Mutating a nanobody against a MarR family regulator

The target, a MarR family DNA-binding transcriptional regulator from Alphaproteobacteria: METIRTCISFQASAAAKTIARLSRNRLTPHGVTPIQFAVLQAVSEAEHQTAADIGAALMIDSATIVGVIDRLSAMDLIARAPDLTDRRINRLSLTAQGRAALPAMQAAMDALNAEVDSALGASAPDVRSSLQGLASLQLLQKD

The starting nanobody: DVQLVESGGGLVQPGGSLRLSCAASESISSVDTLAWYRQGPGEQRELVAVILGNGLALYADSVKGRFTISRDNAKNMVYLLMSNLRPEDTAVYYCNRLGYIPWGQGTQVTVSS

Backbone model:
């Protein structure tokens, strides 16, 4: 290992910390954290999802996803409804308030995406592809 | 939004080959990572292969060396060439952009003598 600055673990952590800060700054005026926004967005994209479905799609562990959904429900942005065939299963949907609030959050995150792409310039497509490749490593492993 | 439709599945003997196709309804962004997943009977859906926007392919250990993912952006197509198929490869195969919901219908692959 040449230096800590070239270690993938450090590089990934430093980049994630920076993006997380930028995301929080843009979402704070809308009253949500970056992970709360990600869950809201995922629920908006498809009906018939459980907390487990959303957690899998976002790569979020089950304890964390339940807590995020509980908080969003307390904010009246997401609602739970029992599944029509198995009432022990809850499906998630946006409330009217959640549907009304989401477009402004999306616009804020679109602006962040554009800012980062501009800062990376010609490298932006390769950086985004590489991040998706790194994120997929755990999913490609099977016990 | 972009819809992806899988095809090319079928019944094949162990050791055989199949080529799955995935047609996109619109142009796929060159930065999107495209993926094949599969779901066997009573199993959870699992990621099988990805192809990054820059063309780099990554594979699950269970299929490495036997499967090849490719993309043709001009035709809005993704492919999975499966070789030396085994009974445990029996599943419904799905194509999607990595991290996107919802899912298509999939295409059934059955490996049986």
């Amino acid at each position: 290992m040449e230096t800590i600055r070239t270690c993938i673990s450090f590089q990934a952590s430093a980049a994630a910390k920076t993006i997380a800060r930028l995301s929080r700054n843009r979402l704070t005026p809308h009253g949500v954290t970056p992970i709360q926004f990600a869950v809201l967005q995922a629920v908006s994209e498809a009906e018939h999802q459980t907390a487990a479905d959303i957690g899998a799609a976002l790569m979020i562990d089950s304890a964390t996803i339940v807590g995020v959904i509980d908080r969003l429900s307390a904010m009246d942005l997401i609602a739970r409804a029992p599944d029509l065939t198995d009432r022990r299963i809850n499906r998630l949907s946006l409330t009217a308030q959640g549907r009304a609030a989401l477009p402004a959050m999306q616009a804020a995150m679109d602006a962040l995406n554009a800012e980062v792409d501009s800062a990376l310039g010609a490298s932006a497509p390769d950086v985004r592809s590489s991040l998706q490749g790194l994120a997929s490593l755990q999913l490609l492993q099977k016990d | 939004d972009v819809q992806l439709v899988e095809s090319g599945g079928g019944l094949v003997q162990p050791g055989g080959s199949l080529r799955l196709s995935c047609a996109a309804s619109e142009s796929i962004s060159s930065v999107d990572t495209l993926a094949w997943y599969r779901q066997g009977p009573g199993e959870q859906r699992e990621l099988v292969a990805v192809i990054l926007g820059n063309g780099l392919a990554l594979y699950a250990d269970s299929v490495k060396g036997r499967f090849t993912i490719s993309r043709d952006n001009a035709k809005n197509m993704v492919y999975l060439l499966m070789s030396n198929l085994r009974p445990e490869d029996t599943a419904v195969y799905y194509c999607n952009r990595l991290g996107y919901i919802p899912w298509g219908q999939g295409t059934q692959v059955t490996v049986s003598s």

Residues are numbered sequentially along each chain, without an antibody numbering scheme. The nanobody initially lay against a helical stretch of the target carrying Ser129, Gln132, Gly133, Leu139 and Leu140, while its CDR3 reached a second patch at Ala46, Gln49 and Ala57. All structures and binding outcomes here were computed, and none was measured. Each design was made from, and compared with, the best one so far, called the template. Mutations always refer to the nanobody.

The first design carried p.Leu58Glu in CDR2, where the leucine rested against the target's Gly133 and Leu140. Predicted affinity fell, and the template stayed. The variant could not be placed reliably, so its contacts are unknown, but a carboxylate would plausibly be a poor partner for that nonpolar surface.

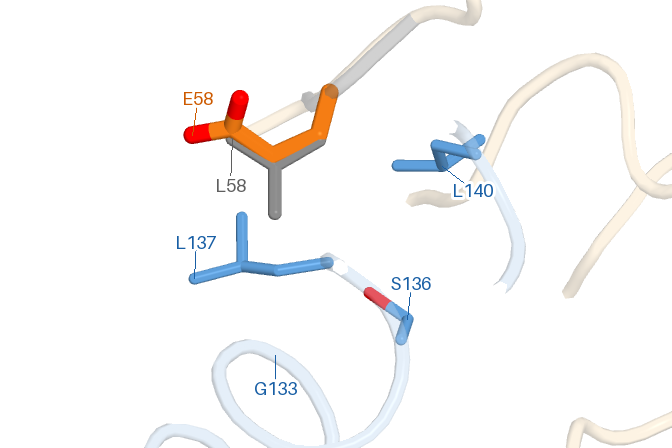
The p.Leu58Glu variant laid onto the earlier pose near target Gly133, Ser136, Leu137 and Leu140, with the old side chain gray, the new one orange and target residues blue. The close-ups each come from a single predicted structure, whose polar contacts are dashed; the text follows the consensus of the predictions, so the two can differ.

In CDR3, p.Gly99Phe replaced a glycine that had no lasting contact with the target. At first pass, the prediction was that it helped binding, and this design became the template. The new ring lay against the target's Met59, Ala135 and Leu139, probably burying hydrophobic surface that glycine had left uncovered.

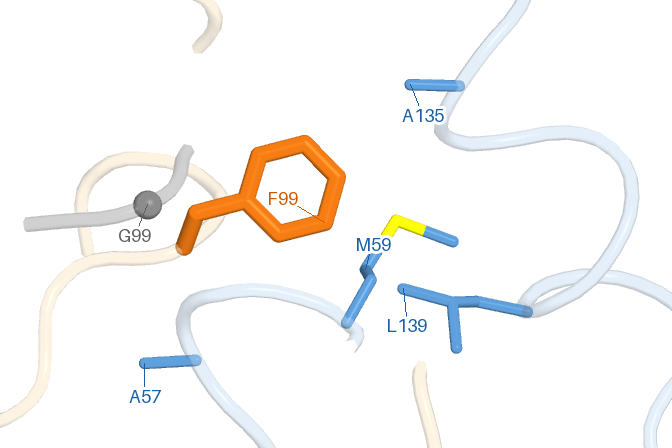
The p.Gly99Phe mutation with target Ala57, Met59, Ala135 and Leu139.

Next, p.Ser30Gly removed a CDR1 side chain that did not consistently reach the target. One would expect this variant to bind about as tightly as the template, which was retained. Glycine made no stable contact either, suggesting that this position contributed little.

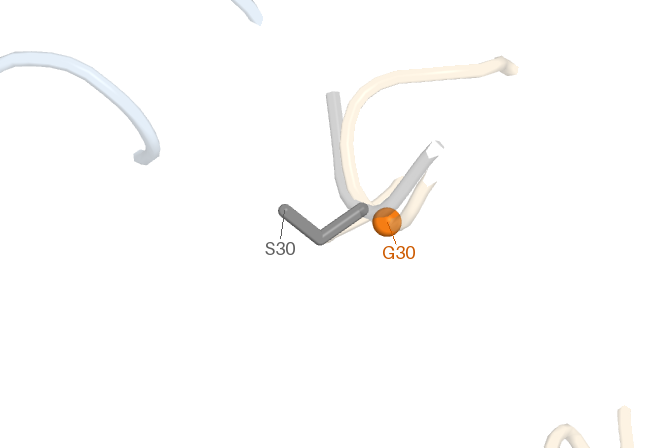
The p.Ser30Gly mutation, with no target residue near enough to draw.

Also in CDR1, p.Val31Ser changed a valine that leaned on the target's Pro125. The complex was predicted to be tighter, and the mutation was kept. Ser31 formed a backbone hydrogen bond to target Ser129, and the whole pose shifted. Nanobody Arg45 gained a salt bridge with target Asp53, Val50 met target Leu139, and Leu47 traded target Leu140 for Gln138. Nanobody Leu52 and Leu58 lost target Ser129 and Gly133, respectively. The benefit may have come from this reseating more than from the serine hydroxyl.

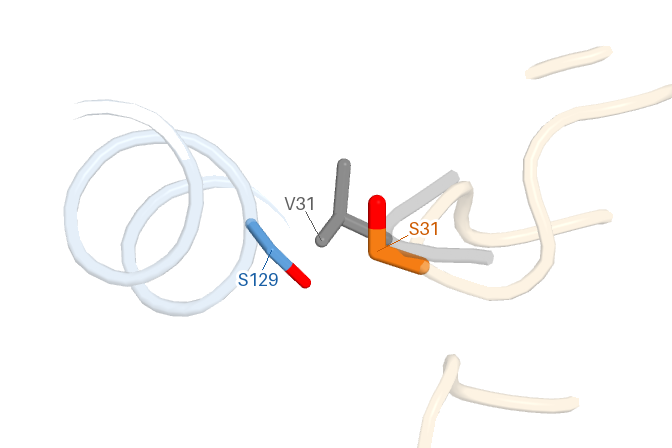
The p.Val31Ser mutation with target Ser129, the old nanobody laid onto the new pose.

The neighboring CDR1 aspartate, changed by p.Asp32Leu, only grazed the target's Gln132. The nanobody's modelled hold weakened, and the mutation was dropped. Leucine made the same marginal contact, so the interface offered no explanation. The aspartate may have supported the loop's shape.

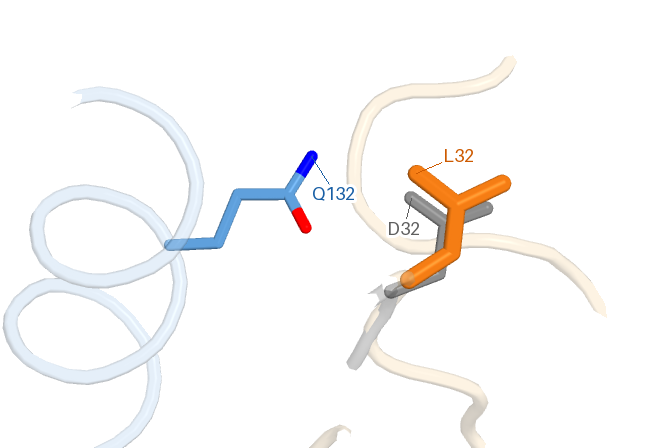
The p.Asp32Leu mutation with target Gln132.

The double mutation p.Asp32Gly/p.Tyr100Leu replaced that aspartate along with a CDR3 tyrosine that brushed the target's Ala57. Predicted affinity was greatly reduced, and neither change was kept. Gly32 remained at the fringe of Gln132, while Leu100 had no persistent contact. Nanobody Ile101 exchanged target Glu45 and Leu58 for Ala46 and Ala57. Both loops may have been disturbed, but the two effects could not be separated.

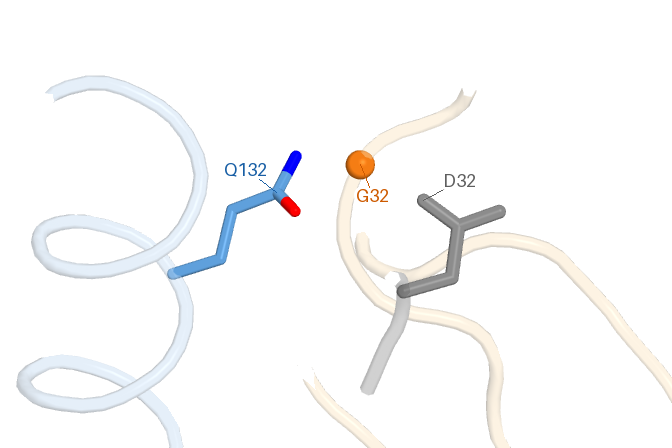
The p.Asp32Gly mutation with target Gln132.

In CDR2, p.Tyr59Lys altered a tyrosine in faint contact with the target's Leu139. On a quick computed reading it seemed neutral, leaving the template in place. Lysine skimmed target Leu139 and Leu140, and nanobody Ser31 lost its hydrogen bond to Ser129. Position 59 was probably too peripheral for the exchange to matter.

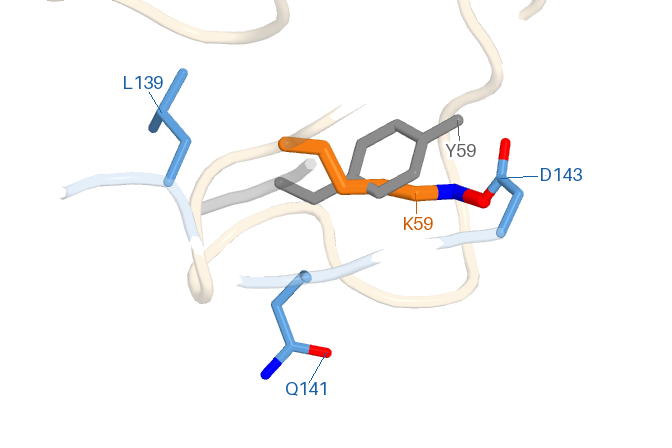
The p.Tyr59Lys mutation with target Leu139, Gln141 and Asp143.

With p.Phe99Tyr, a hydroxyl was added to the CDR3 ring then touching the target's Met59, Gln132 and Ala135. One would expect weaker binding from this variant, so phenylalanine stayed. Tyrosine lay against target Leu58 and Met59, giving up Gln132 and Ala135, and nanobody Leu47 lost target Gln138. A hydroxyl is costly to bury without a hydrogen bond partner, which may explain the result.

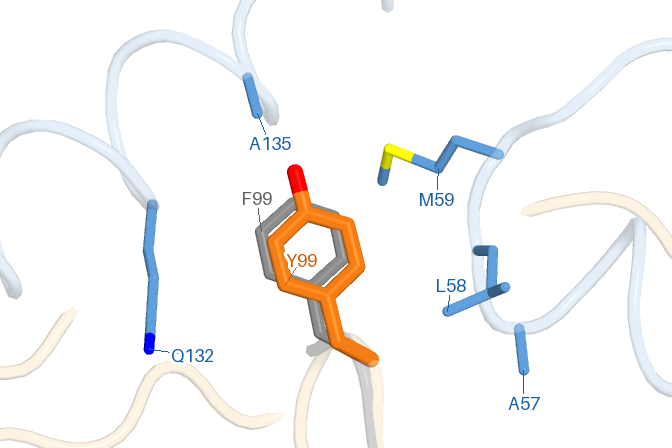
The p.Phe99Tyr mutation with target Ala57, Leu58, Met59, Gln132 and Ala135.

Further along CDR3, p.Ile101Val shortened a side chain nestled against the target's Ala42, Glu45 and Leu58. The modelled complex bound more tightly and became the template. Valine kept Ala42 and Glu45, released Leu58 and gained a backbone hydrogen bond to target Gln49. Having one carbon fewer probably let the main chain settle closer.

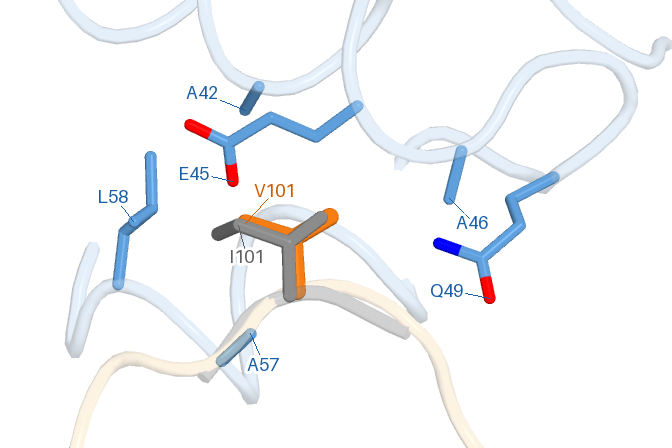
The p.Ile101Val mutation with target Ala42, Glu45, Ala46, Gln49, Ala57 and Leu58.

The pair p.Phe99Met/p.Val101Leu changed both of these CDR3 residues. Phenylalanine had covered the target's Leu58, Met59 and Ala135, while valine touched Ala42 and Glu45 and bonded to Gln49. The predicted hold was much weaker, and the pair was discarded. Methionine reached only target Met59. Leucine met Ala42, Ile54 and Ala57 but lacked the Gln49 bond. Both substitutions were hydrophobic, so shape probably mattered, though neither could be blamed individually.

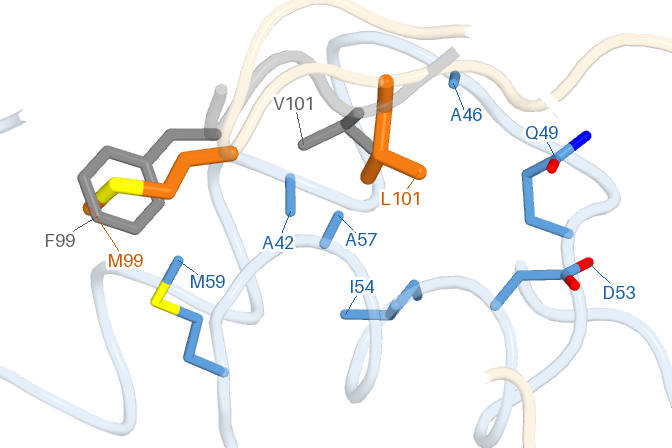
The p.Phe99Met/p.Val101Leu mutations with target Ala42, Ala46, Gln49, Asp53, Ile54, Ala57 and Met59.

In p.Gly53Lys/p.Leu98Ile, the CDR2 glycine had by then no regular target contact, and the CDR3 leucine sat against the target's Met59 and Gln132. Computed affinity improved, and both mutations were carried forward. Lys53 formed a salt bridge with target Asp126 and both touched and hydrogen bonded to Ser129, while Ile98 kept leucine's partners. Nanobody Leu58 gained target Leu139, although Ser31 and Thr33 each lost a hydrogen bond. The charge pair was an attractive explanation, but neither mutation was tested alone.

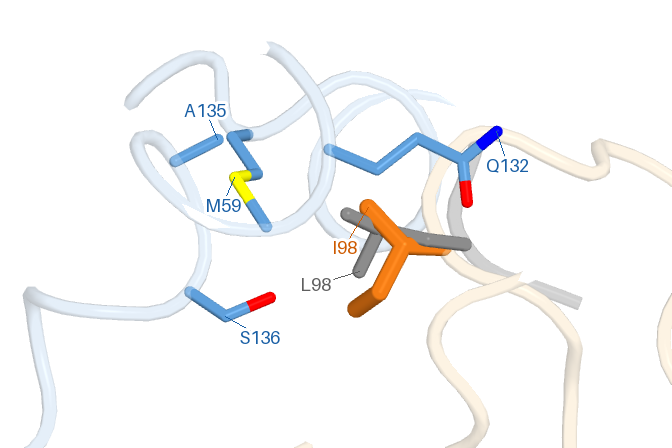
The p.Leu98Ile mutation with target Met59, Gln132, Ala135 and Ser136.

Then came p.Thr33Tyr/p.Phe99Tyr. The CDR1 threonine lay against the target's Gln132 and made a backbone hydrogen bond to it, while the phenylalanine contacted Met59, Gln132 and Ala135. A quick pass predicted harm to binding, so the template stood. Tyr33 kept the bond and added target Gly133, but Tyr99 traded Gln132 for target Leu58, and nanobody Lys53 lost its salt bridge. Since p.Phe99Tyr had been unfavorable alone, Tyr33 was not necessarily responsible.

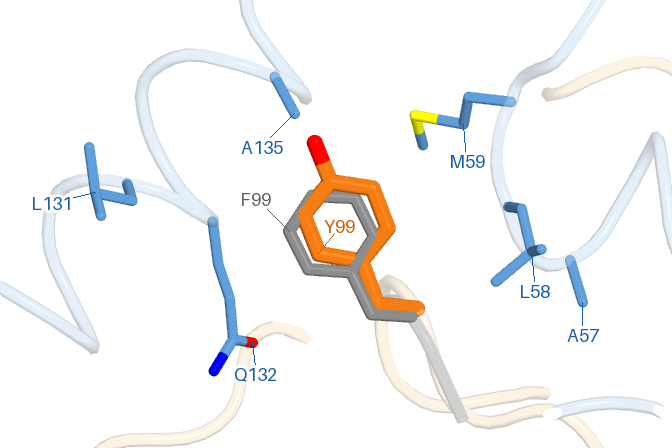
The p.Phe99Tyr mutation with target Ala57, Leu58, Met59, Leu131, Gln132 and Ala135.

The single mutation p.Thr33Val swapped a hydroxyl for a methyl in that same residue beside target Gln132. One would expect roughly equal binding, and threonine was retained. Valine preserved both the packing and the backbone bond, suggesting that the hydroxyl was dispensable. Elsewhere, nanobody Ser31 regained its hydrogen bond to target Ser129 as Lys53 lost its own.

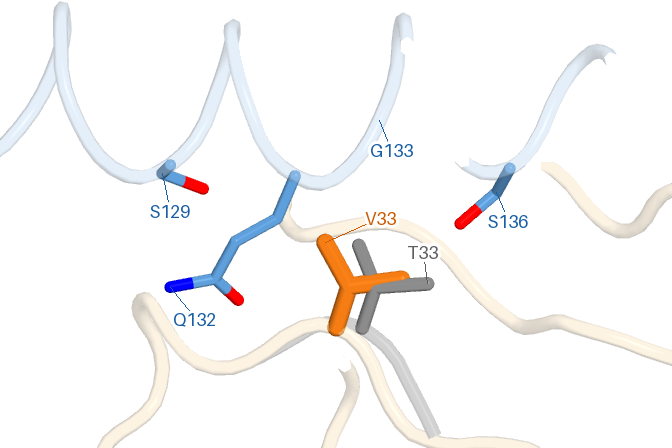
The p.Thr33Val mutation with target Ser129, Gln132, Gly133 and Ser136.

With p.Lys53Arg/p.Ile98Tyr, larger residues replaced the lysine engaging the target's Asp126 and Ser129 and the isoleucine beside Met59 and Gln132. The complex was predicted to bind far less tightly and was set aside. Arginine kept the salt bridge but not the Ser129 hydrogen bond. Tyrosine added packing and a hydrogen bond with target Ser136, yet nanobody Phe99 lost Gln132 and Ala135, and Arg45 lost target Ala56. The extra ring may have crowded its neighbor, although arginine could also have contributed.

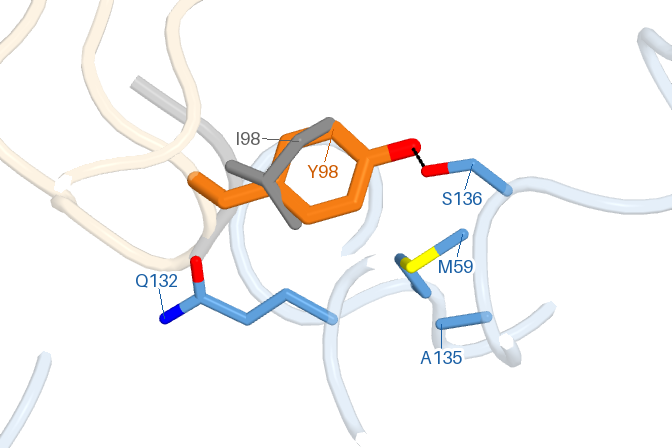
The p.Ile98Tyr mutation with target Met59, Gln132, Ala135 and Ser136.

In CDR3, p.Val101Tyr enlarged the valine that touched the target's Ala42, Glu45 and Ala57 and made a backbone bond to Gln49. The computed hold was far weaker, so valine stayed. Tyrosine spread onto target Ala46, Gln49 and Ile54 and hydrogen bonded to the Ala46 backbone. However, the backbone bonds from nanobody position 101 and Trp103 to Gln49 vanished, as did the Lys53 salt bridge. Despite its broader contact, the ring probably kept the nanobody from seating closely.

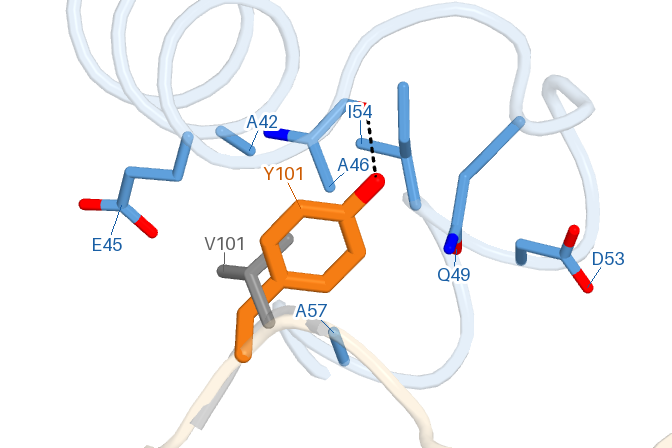
The p.Val101Tyr mutation with target Ala42, Glu45, Ala46, Gln49, Asp53, Ile54 and Ala57.

The reversion p.Ser31Val replaced a CDR1 serine that now only lightly met the target's Ser129 and Gln132. Predicted affinity was essentially unchanged, and the template was kept. Valine made a backbone hydrogen bond to Ser129, while nanobody Lys53 lost its bond to that residue. The earlier advantage of serine therefore seemed to depend on the surrounding sequence.

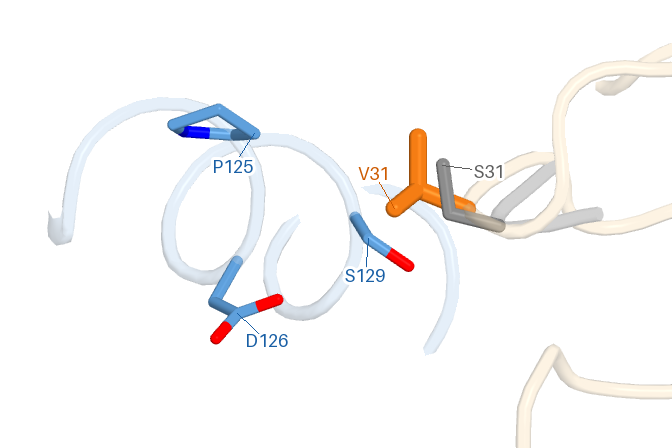
The p.Ser31Val mutation with target Pro125, Asp126 and Ser129.

The combination p.Asp32Ile/p.Tyr59Lys revisited residues at the margins of the target's Gln132 and Leu139, respectively. A first computed look indicated that it hurt binding, and it was not adopted. Both replacements stayed peripheral, but nanobody Thr33 lost its packing against Gln132, and Trp103 its backbone bond to target Gln49. Because p.Tyr59Lys had been neutral in an earlier template, removing the aspartate was the likelier cause.

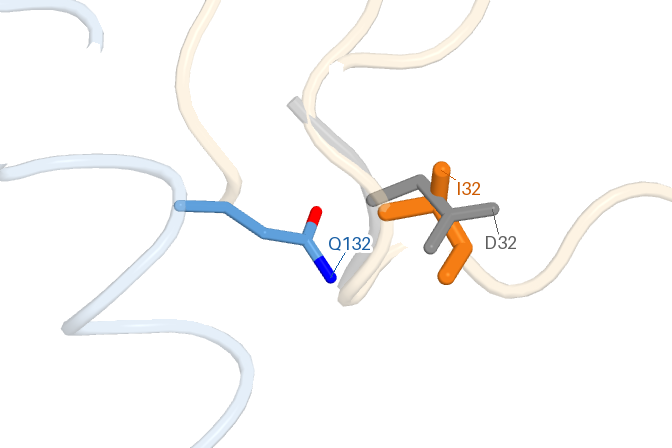
The p.Asp32Ile mutation with target Gln132.

The best design overall carried p.Val31Ser/p.Gly53Lys/p.Leu98Ile/p.Gly99Phe/p.Ile101Val. It was predicted to bind far better than the starting nanobody, with a confidently modelled interface.

Its sequence: DVQLVESGGGLVQPGGSLRLSCAASESISSSDTLAWYRQGPGEQRELVAVILKNGLALYADSVKGRFTISRDNAKNMVYLLMSNLRPEDTAVYYCNRIFYVPWGQGTQVTVSS

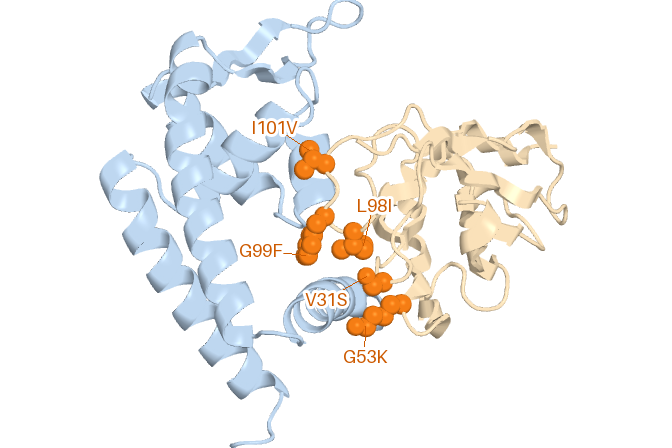
The final complex, with the target pale blue, the nanobody pale orange and side chains that differ from the start as orange spheres.

For this target, the predictions favored a closely fitting hydrophobic CDR3: an aliphatic residue at 98 against target Met59 and Gln132, phenylalanine at 99 over Met59, Gln132 and Ala135, and a compact valine at 101 beside Ala42, Glu45 and Ala57. Nanobody Val101 and Trp103 made backbone hydrogen bonds to target Gln49, and threonine or valine served at 33, with a backbone bond to Gln132. Nonpolar nanobody residues at 47, 50 and 58 covered target Leu139. Positive charges complemented the target's aspartates, with Arg45 facing Asp53 and Lys53 facing Asp126, although lysine's benefit was seen only together with Ile98.

Nanobody positions 30, 59 and, in the final background, 31 tolerated the changes tried. The predictions argued against glutamate at 58, tyrosine at 99, bulk at 101 and replacing Asp32, and less certainly against an aromatic ring at 98 or removing Tyr100. They favored side chains that fitted while preserving neighboring interactions over those that merely touched more of the target.